Target, an MmcQ/YjbR family DNA-binding protein from a Candidatus Saccharibacteria bacterium: MTQETIETWLASWPNTWLDFPYGKDIAVYKFGDKDTEDGKLFALVERGSVPVRLSLRSDPQLAVLLREKYETILPAKNLNKKYWNTIICSGQLDEEALKDLIRHAYQEVQK

Starting binder, a nanobody, numbered sequentially rather than by an antibody scheme: QVQLVETGGGLVQPGGSLKLSCAASGSISNSLQIGWYRQAPGKQRELVATMESGGYTYSEDSVKGRFTISRDNAKNTVYLQMNSLKPEDTAVYYCNAAIGAFTDLQYWGQGTQVTVSS

Predicted starting complex, target first:
Amino acid sequence: MTQETIETWLASWPNTWLDFPYGKDIAVYKFGDKDTEDGKLFALVERGSVPVRLSLRSDPQLAVLLREKYETILPAKNLNKKYWNTIICSGQLDEEALKDLIRHAYQEVQK
Amino acid sequence: QVQLVETGGGLVQPGGSLKLSCAASGSISNSLQIGWYRQAPGKQRELVATMESGGYTYSEDSVKGRFTISRDNAKNTVYLQMNSLKPEDTAVYYCNAAIGAFTDLQYWGQGTQVTVSS
């Protein structure tokens, strides 16, 4: 799955916007009212990596299960590892599985 | 480079309160995550509370409802309000700022001692 496909899906959700607070190679997807001081993070993309690296918010129990099941799912760096995984998008997860995890991340920031 | 300095530690009786402060030498408002960790003697450093970019906060279950992380961007300062303190909260408390994603770049303070004893 290409970076463009992943980011198209990430951008498709209501009240979502893209920001680059850590440089142009780190895309940060935020949810919330843009009138608030800060948006809630639900996804980050490292655009310069091959394969693409995608960090997603997750339910903490699911986060552990995913790491156990998939070698390409790792604890996220510089984020609370209880709630964040990084996915190496090398093809171990197919498009449908990845879209499901993206939907899950969006649902988690609704809470 | 950012320097972090913790203050507000000390000796307090069980049930008491303390407010820790972490002053930053530069802006930390854009940090991916800021937080408080603690390390008791002979134990590994553990997460206590975090605040993500965007204001989302988390507290470990052992301190949930008792400890609250907050910040004042105008003062470049992060706080940990600690209420209903217990002897098991005794530790050195460290402030942390995690810079950027997909990297290990972080800044740590020197720590401040909190001792909860009768």

The site combines target strands, carrying I26, L44, E46, R53, R57 and W84, with loops around Y22 and from K77 to Y83. The binder's CDR1 meets target Y22 and L79, its CDR2 faces R57, K82 and W84, and its CDR3 runs past N78 and sets F102 against the strands.

All structures and outcomes here are model predictions, and experiments might show otherwise. Each trial mutates the template, the best binder so far, and replaces it only by outperforming it.

Trial 1. Is the S31→D, E52→R, Y56→H, D104→G variant a weaker or stronger partner for the target?

Result: Much weaker, by prediction, with no reliable pose. In the template, E52 forms a salt bridge with target R57, and D104 another with target K77. The mutations remove both acids and put a positive charge facing R57, a plausible cause, though their effects cannot be separated.

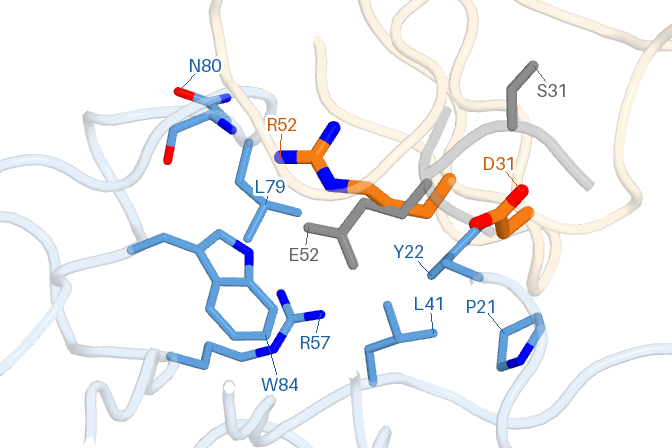
S31→D and E52→R overlaid on the template pose near target Y22, R57 and W84, with old side chains gray, new ones orange and target residues blue. These views use one predicted model apiece and draw its polar contacts as dashes; the discussion ignores those that don't recur across predictions.

Trial 2. Would you expect G54→F, G55→N, Y58→F and D104→G to help this binder engage the target?

Result: No, they should hinder engagement severely. F54 gains packing against target P21, K30 and L41, while N55 only grazes target D38. But F58 lacks the hydroxyl that bonded to target K82, G104 cannot pair with K77, and hydrogen bonds to N78 and N80 vanish elsewhere. The new packing apparently cannot repay these polar losses.

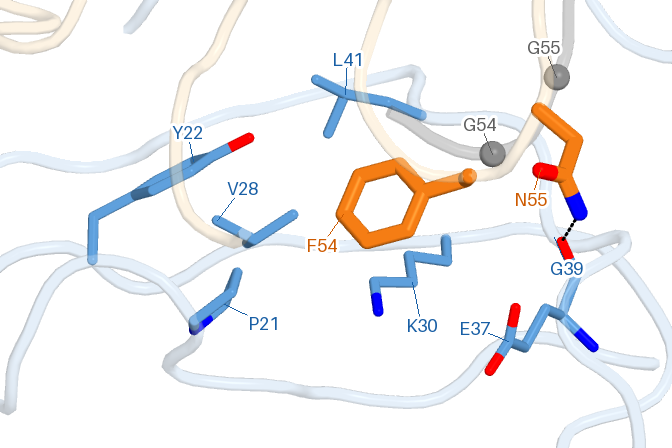
G54→F and G55→N near target P21, K30 and L41.

Trial 3. Does F102→R leave binding intact?

Result: No, predicted binding is badly impaired, and the placement becomes uncertain. The F102 ring lies against target I26, L44, V45, E46, R53, S55 and T86. Arginine might seem a match for E46, but it probably replaces that broad packing poorly and brings its charge near target R53.

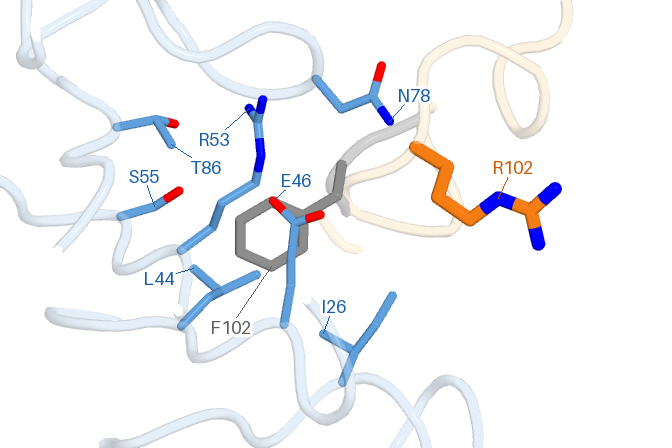
F102→R near target I26, L44, E46 and R53.

Trial 4. Is the A98→H variant a stronger binder than the template?

Result: No, it is computed to be far weaker, and no dependable pose emerges. A98, in CDR3, rests its methyl group against target N78. A histidine ring likely crowds this spot, where the neighboring binder backbone makes several hydrogen bonds.

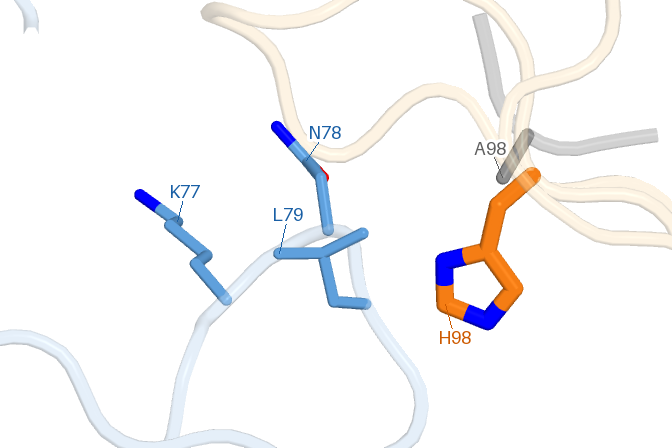
A98→H beside target K77, N78 and L79.

Trial 5. Do F102→M and L105→N make the binder stick better?

Result: No, they make predicted binding much worse, leaving the pose unresolved. Methionine is hydrophobic but lacks the flat face F102 presents to the target strands. L105 bonds to target N78 through its backbone, which asparagine could also do, but either mutation may be responsible.

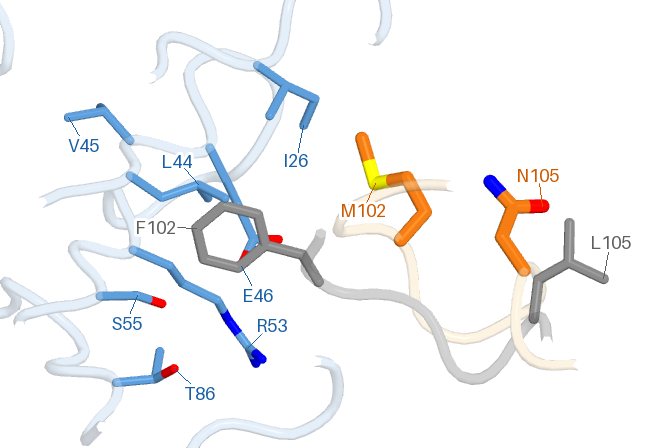
F102→M and L105→N, with target I26, L44, E46 and T86.

Trial 6. Does the N30→R, Q33→N, T103→P, Q106→D variant make a weaker or stronger partner?

Result: Far weaker, it appears in the model, which cannot place it confidently. All four original residues hydrogen-bond to the target: N30 to Y22, Q33 to N80, and T103 and Q106 to N78. Shorter side chains at 33 and 106 may fall short, and proline has no backbone NH to donate.

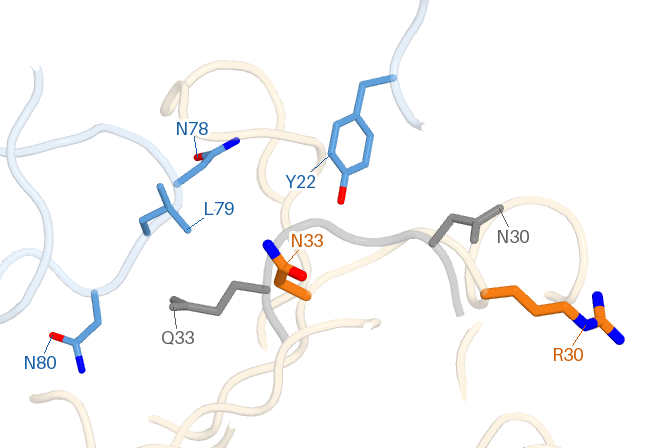
Q33→N and N30→R overlaid on the template pose near target Y22, L79 and N80.

Trial 7. Would you expect L32→V, S53→E, Y56→S and F102→R to help engagement?

Result: No, they are expected to hinder it greatly, and no trustworthy complex forms. F102→R was damaging alone and may suffice here. The others shrink L32 against target Y22 and L79, put a charge beside target L41, and remove the ring resting on target R57.

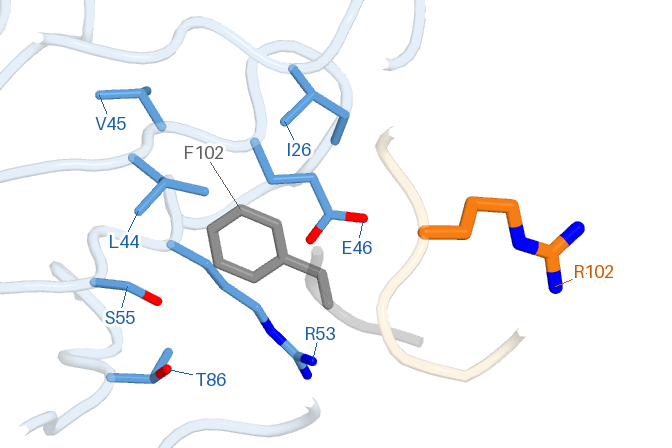
F102→R overlaid on the template pose near target I26, L44 and R53.

Trial 8. Does binding survive Q106→P intact?

Result: No, modelled binding drops sharply, with no settled pose. Q106 hydrogen-bonds to target N78. Proline has no polar side chain and restricts the backbone, so it may also distort the adjoining stretch of CDR3.

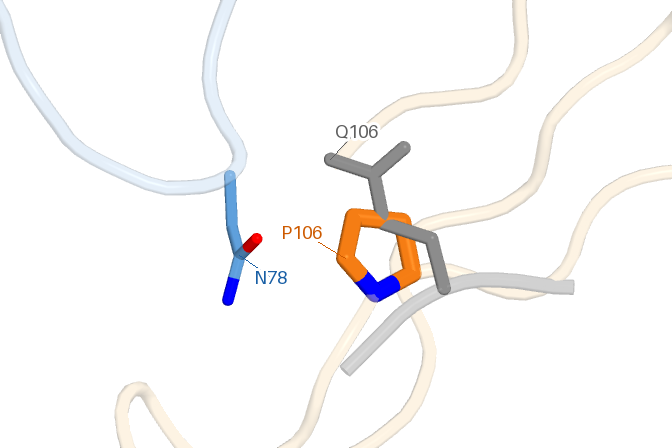
Q106→P beside target N78.

Trial 9. Does the Q33→L variant bind more strongly than the template?

Result: No, it is predicted to be weaker. Q33, in CDR1, leans on target L79 and hydrogen-bonds to the backbone of target N80. Leucine touches N78, L79 and N80 but cannot make that bond, which in this template seems worth more than the added packing.

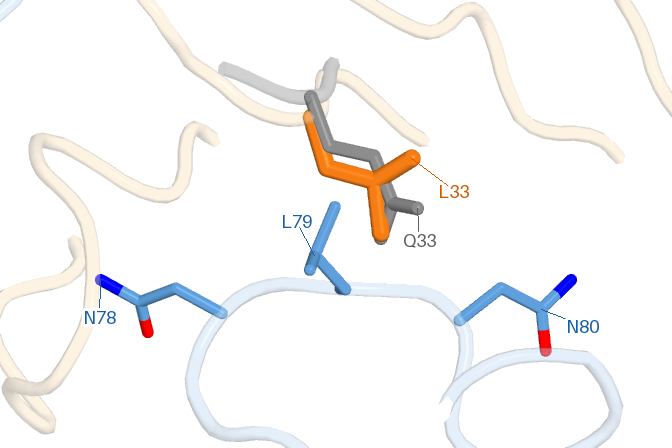
Q33→L against target N78, L79 and N80.

Trial 10. Do Q33→L, I34→V, A101→P and F102→Y make the binder stick better?

Result: No, computed binding gets worse. P101 packs against target Y22, I26 and L44, where alanine made little contact. Y102 bonds to target S55 but keeps only I26 and E46 as packing partners. L33 again gives up the N80 bond, position 34 has no steady target contact, and the backbone bonds from I99 and L105 to target N78 disappear.

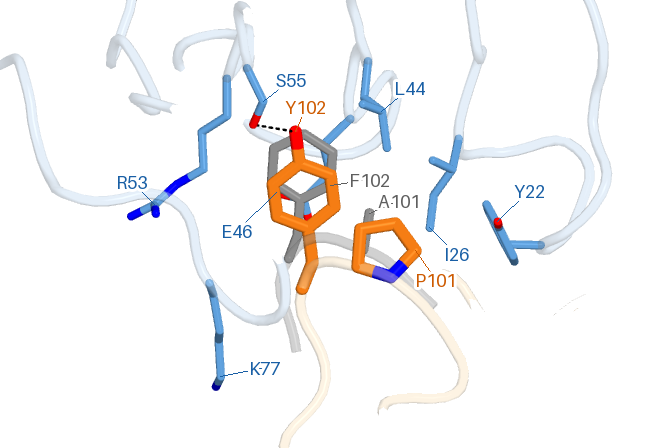
F102→Y and A101→P near target Y22, I26, L44 and S55.

Trial 11. Is the G54→R variant a weaker or stronger partner?

Result: Much weaker, the prediction suggests, with no clear docking position. G54, in CDR2, only brushes target D38, G39 and L41, so its contacts do not explain the loss. Arginine may be awkward near the target's lysines, or the loop may need glycine's flexibility.

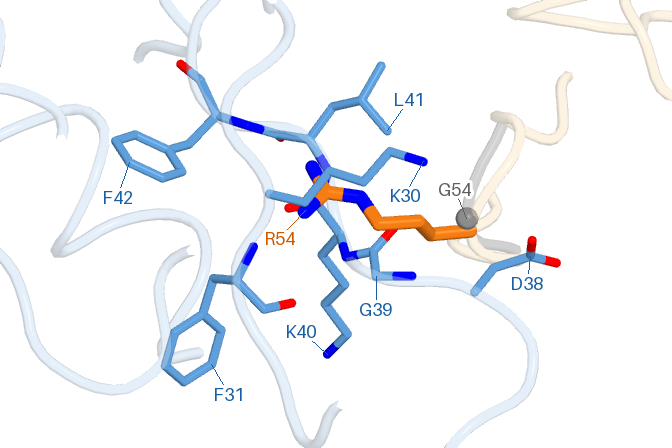
G54→R overlaid on the template pose near target K30, D38, K40 and L41.

Trial 12. Would you expect Y56→I, Y58→D, I99→F and A101→P to help the binder engage?

Result: Yes, they should help, and this variant becomes the template. Where Y58 hydrogen-bonded to target K82, D58 forms a salt bridge and also bonds to target N80 and Y83. I56 reaches target K40 as well as R57, P101 nestles against target Y22, I26 and L44, and F99 keeps the backbone bond to N78. Binder T50 gains a bond to N80, while Q106 loses its bond to N78 and binder K64 comes close to the like-charged K82. Better charge pairing and packing are plausible reasons, but no mutation is isolated.

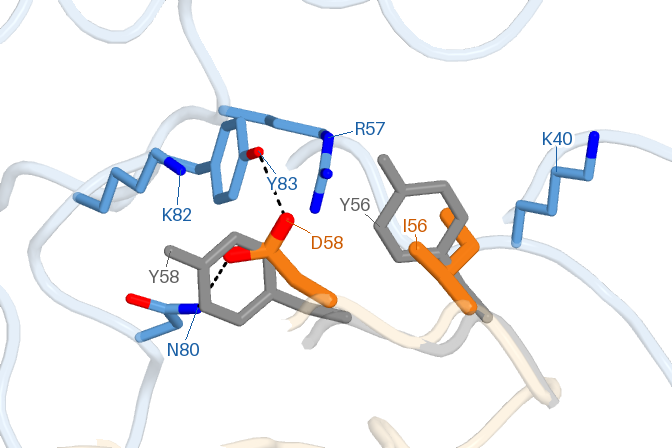
Y58→D and Y56→I near target K40, R57, N80, K82 and Y83.

Trial 13. Do I56→V, D58→G, F102→W and T103→R leave binding intact?

Result: No, they heavily impair predicted binding, and the pose is in doubt. Glycine removes the side chain joining D58 to target N80, K82 and Y83, and valine shortens the reach toward K40. Tryptophan may overfill the space F102 occupies, while R103 adds positive charge near target K77.

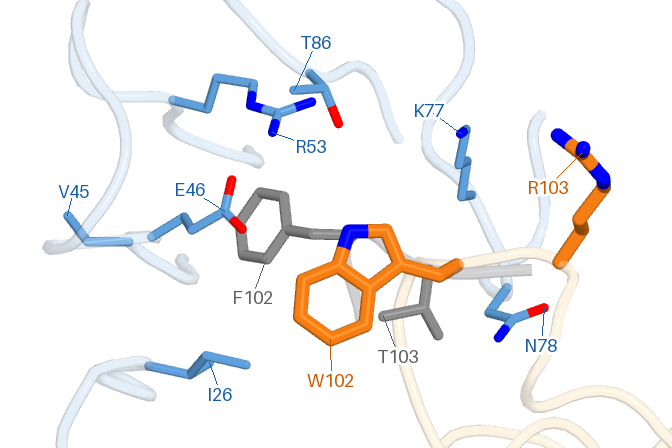
F102→W and T103→R overlaid on the template pose near target I26, R53, K77 and N78.

Trial 14. Is the E52→D, S59→G, P101→G, F102→Y variant stronger than the template?

Result: No, it is modelled as far weaker, without a credible pose. Aspartate keeps the charge of E52 but may not reach target R57 and W84. Glycine forfeits the packing of P101, and tyrosine adds a hydroxyl to the closely surrounded ring at 102. S59 hardly touched the target.

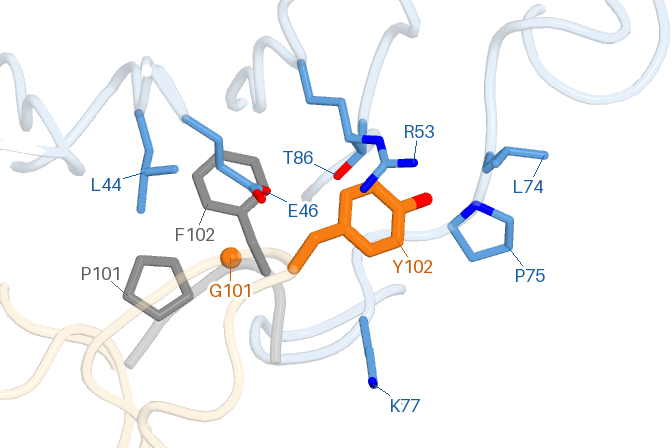
F102→Y and P101→G, with target L44, E46, R53 and K77.

Trial 15. Does L32→M make the binder stick better?

Result: No, predicted binding becomes much worse, and the binder cannot be reliably placed. L32 sits among target Y22, N78 and L79. Methionine is similarly hydrophobic, so leucine's branched shape is probably what matters.

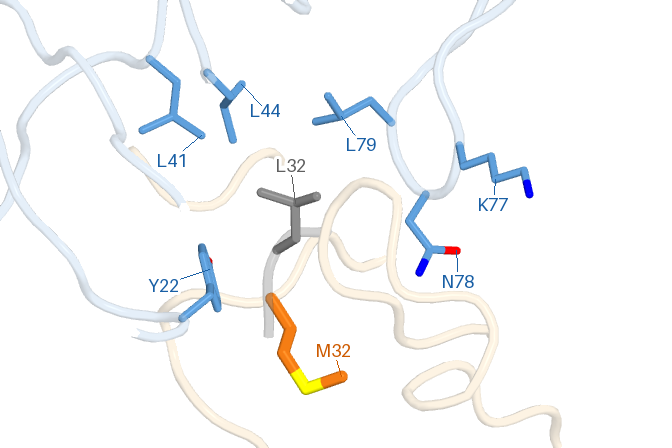
L32→M overlaid on the template pose near target Y22, N78 and L79.

Trial 16. Is the P101→R, F102→D variant a weaker or stronger partner?

Result: Far weaker, it appears from the model. R101 merely skims target I26, D102 holds no steady contact, and T103 loses its backbone bond to target N78. CDR1 gains backbone bonds to target Y22 and packing on L44, but these seem unable to replace the two hydrophobic rings.

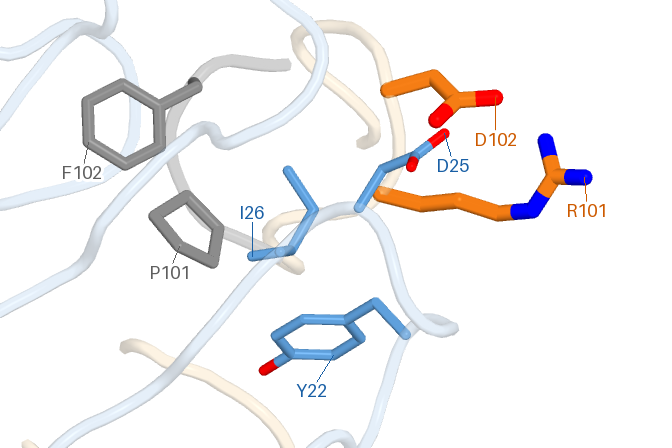
F102→D and P101→R near target Y22, D25 and I26, with the template overlaid on the new pose.

Trial 17. Would you expect S31→D, S53→K, S59→G and Q106→L to help engagement?

Result: No, they should hinder it considerably, and no convincing pose is found. All four original residues touch the target only lightly in this template, so lost contacts explain little. New charges near target Y22 and L41 are one possible cause.

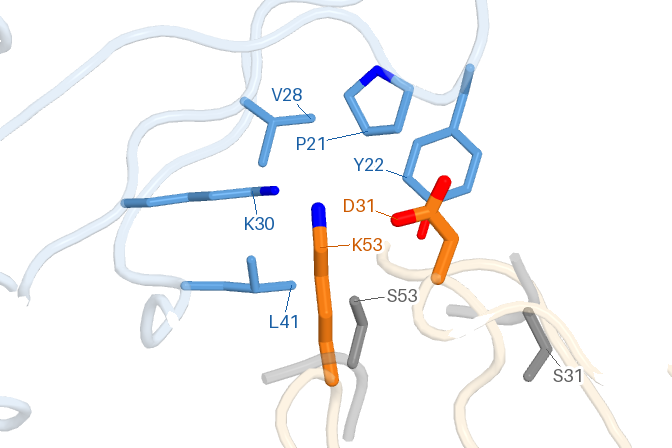
S53→K and S31→D overlaid on the template pose near target Y22, K30 and L41.

Trial 18. Does F99→L leave binding intact?

Result: Yes, and it improves predicted binding, so L99 joins the template. Position 99 loses its backbone bond to target N78 and only grazes Y22 and N78. However, binder N30 regains its backbone bond to Y22, and Q106 its bond to N78. The smaller side chain may let the loops settle better.

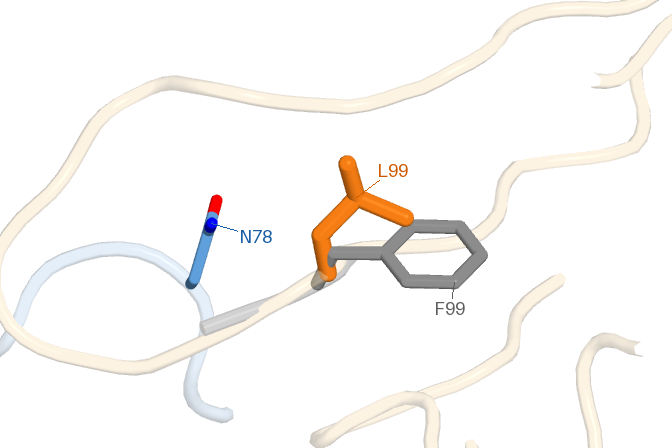
F99→L beside target N78.

Trial 19. Is the Q33→L, S53→L variant a stronger binder than the template?

Result: Yes, it is predicted to be stronger, and both mutations are kept. L53 packs against target Y22 and L41, which serine scarcely reached. L33 gives up the N80 bond and lies against target N78 and L79. Binder L32 recovers its backbone bond to Y22, though I56 leaves target R57. Q33→L hurt alone in the starting binder, so either L53 outweighs that cost, or the bonds from T50 and D58 to N80 now make glutamine dispensable.

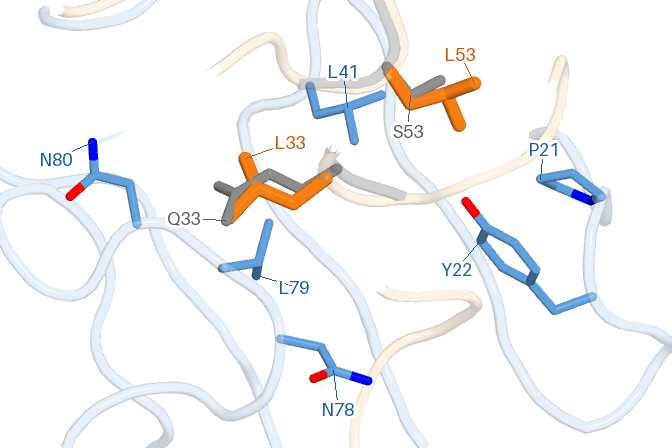
Q33→L and S53→L near target Y22, L41, N78 and L79.

This last template is the best overall, with a confidently modelled interface and far better predicted binding than the start. It carries Q33→L, S53→L, Y56→I, Y58→D, I99→L and A101→P.

Final binder: QVQLVETGGGLVQPGGSLKLSCAASGSISNSLLIGWYRQAPGKQRELVATMELGGITDSEDSVKGRFTISRDNAKNTVYLQMNSLKPEDTAVYYCNAALGPFTDLQYWGQGTQVTVSS

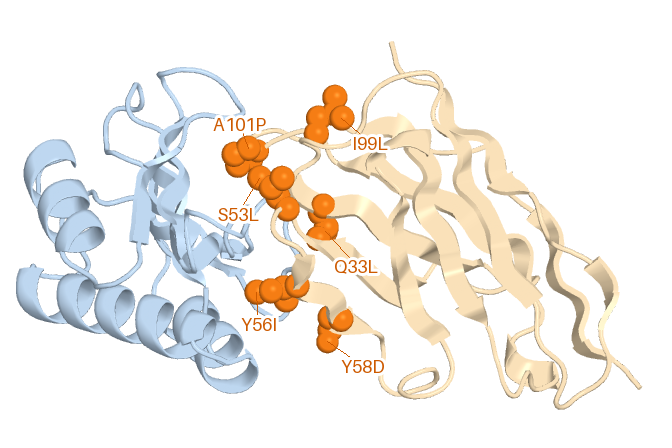
The whole final complex, with the target pale blue, the binder pale orange and side chains that differ from the start as orange spheres.

What, then, does this target want? The predictions favor phenylalanine at binder position 102, lying across the target strands, and leucine at 32, between target Y22 and L79. They favor a CDR3 that hydrogen-bonds to target N78, with a small A98, a polar Q106, and leucine over phenylalanine at 99. The best design also sets binder acids E52, D58 and D104 against target R57, K82 and K77, and adds nonpolar packing through P101, L53 and I56, though none of these is tested alone. Leucine at 33 depends on its context.

The predictions argue against arginine at 54 or 102, histidine at 98, proline at 106 and even methionine at 32. Every variant that replaces F102 or removes one of those three acids is predicted to bind less well.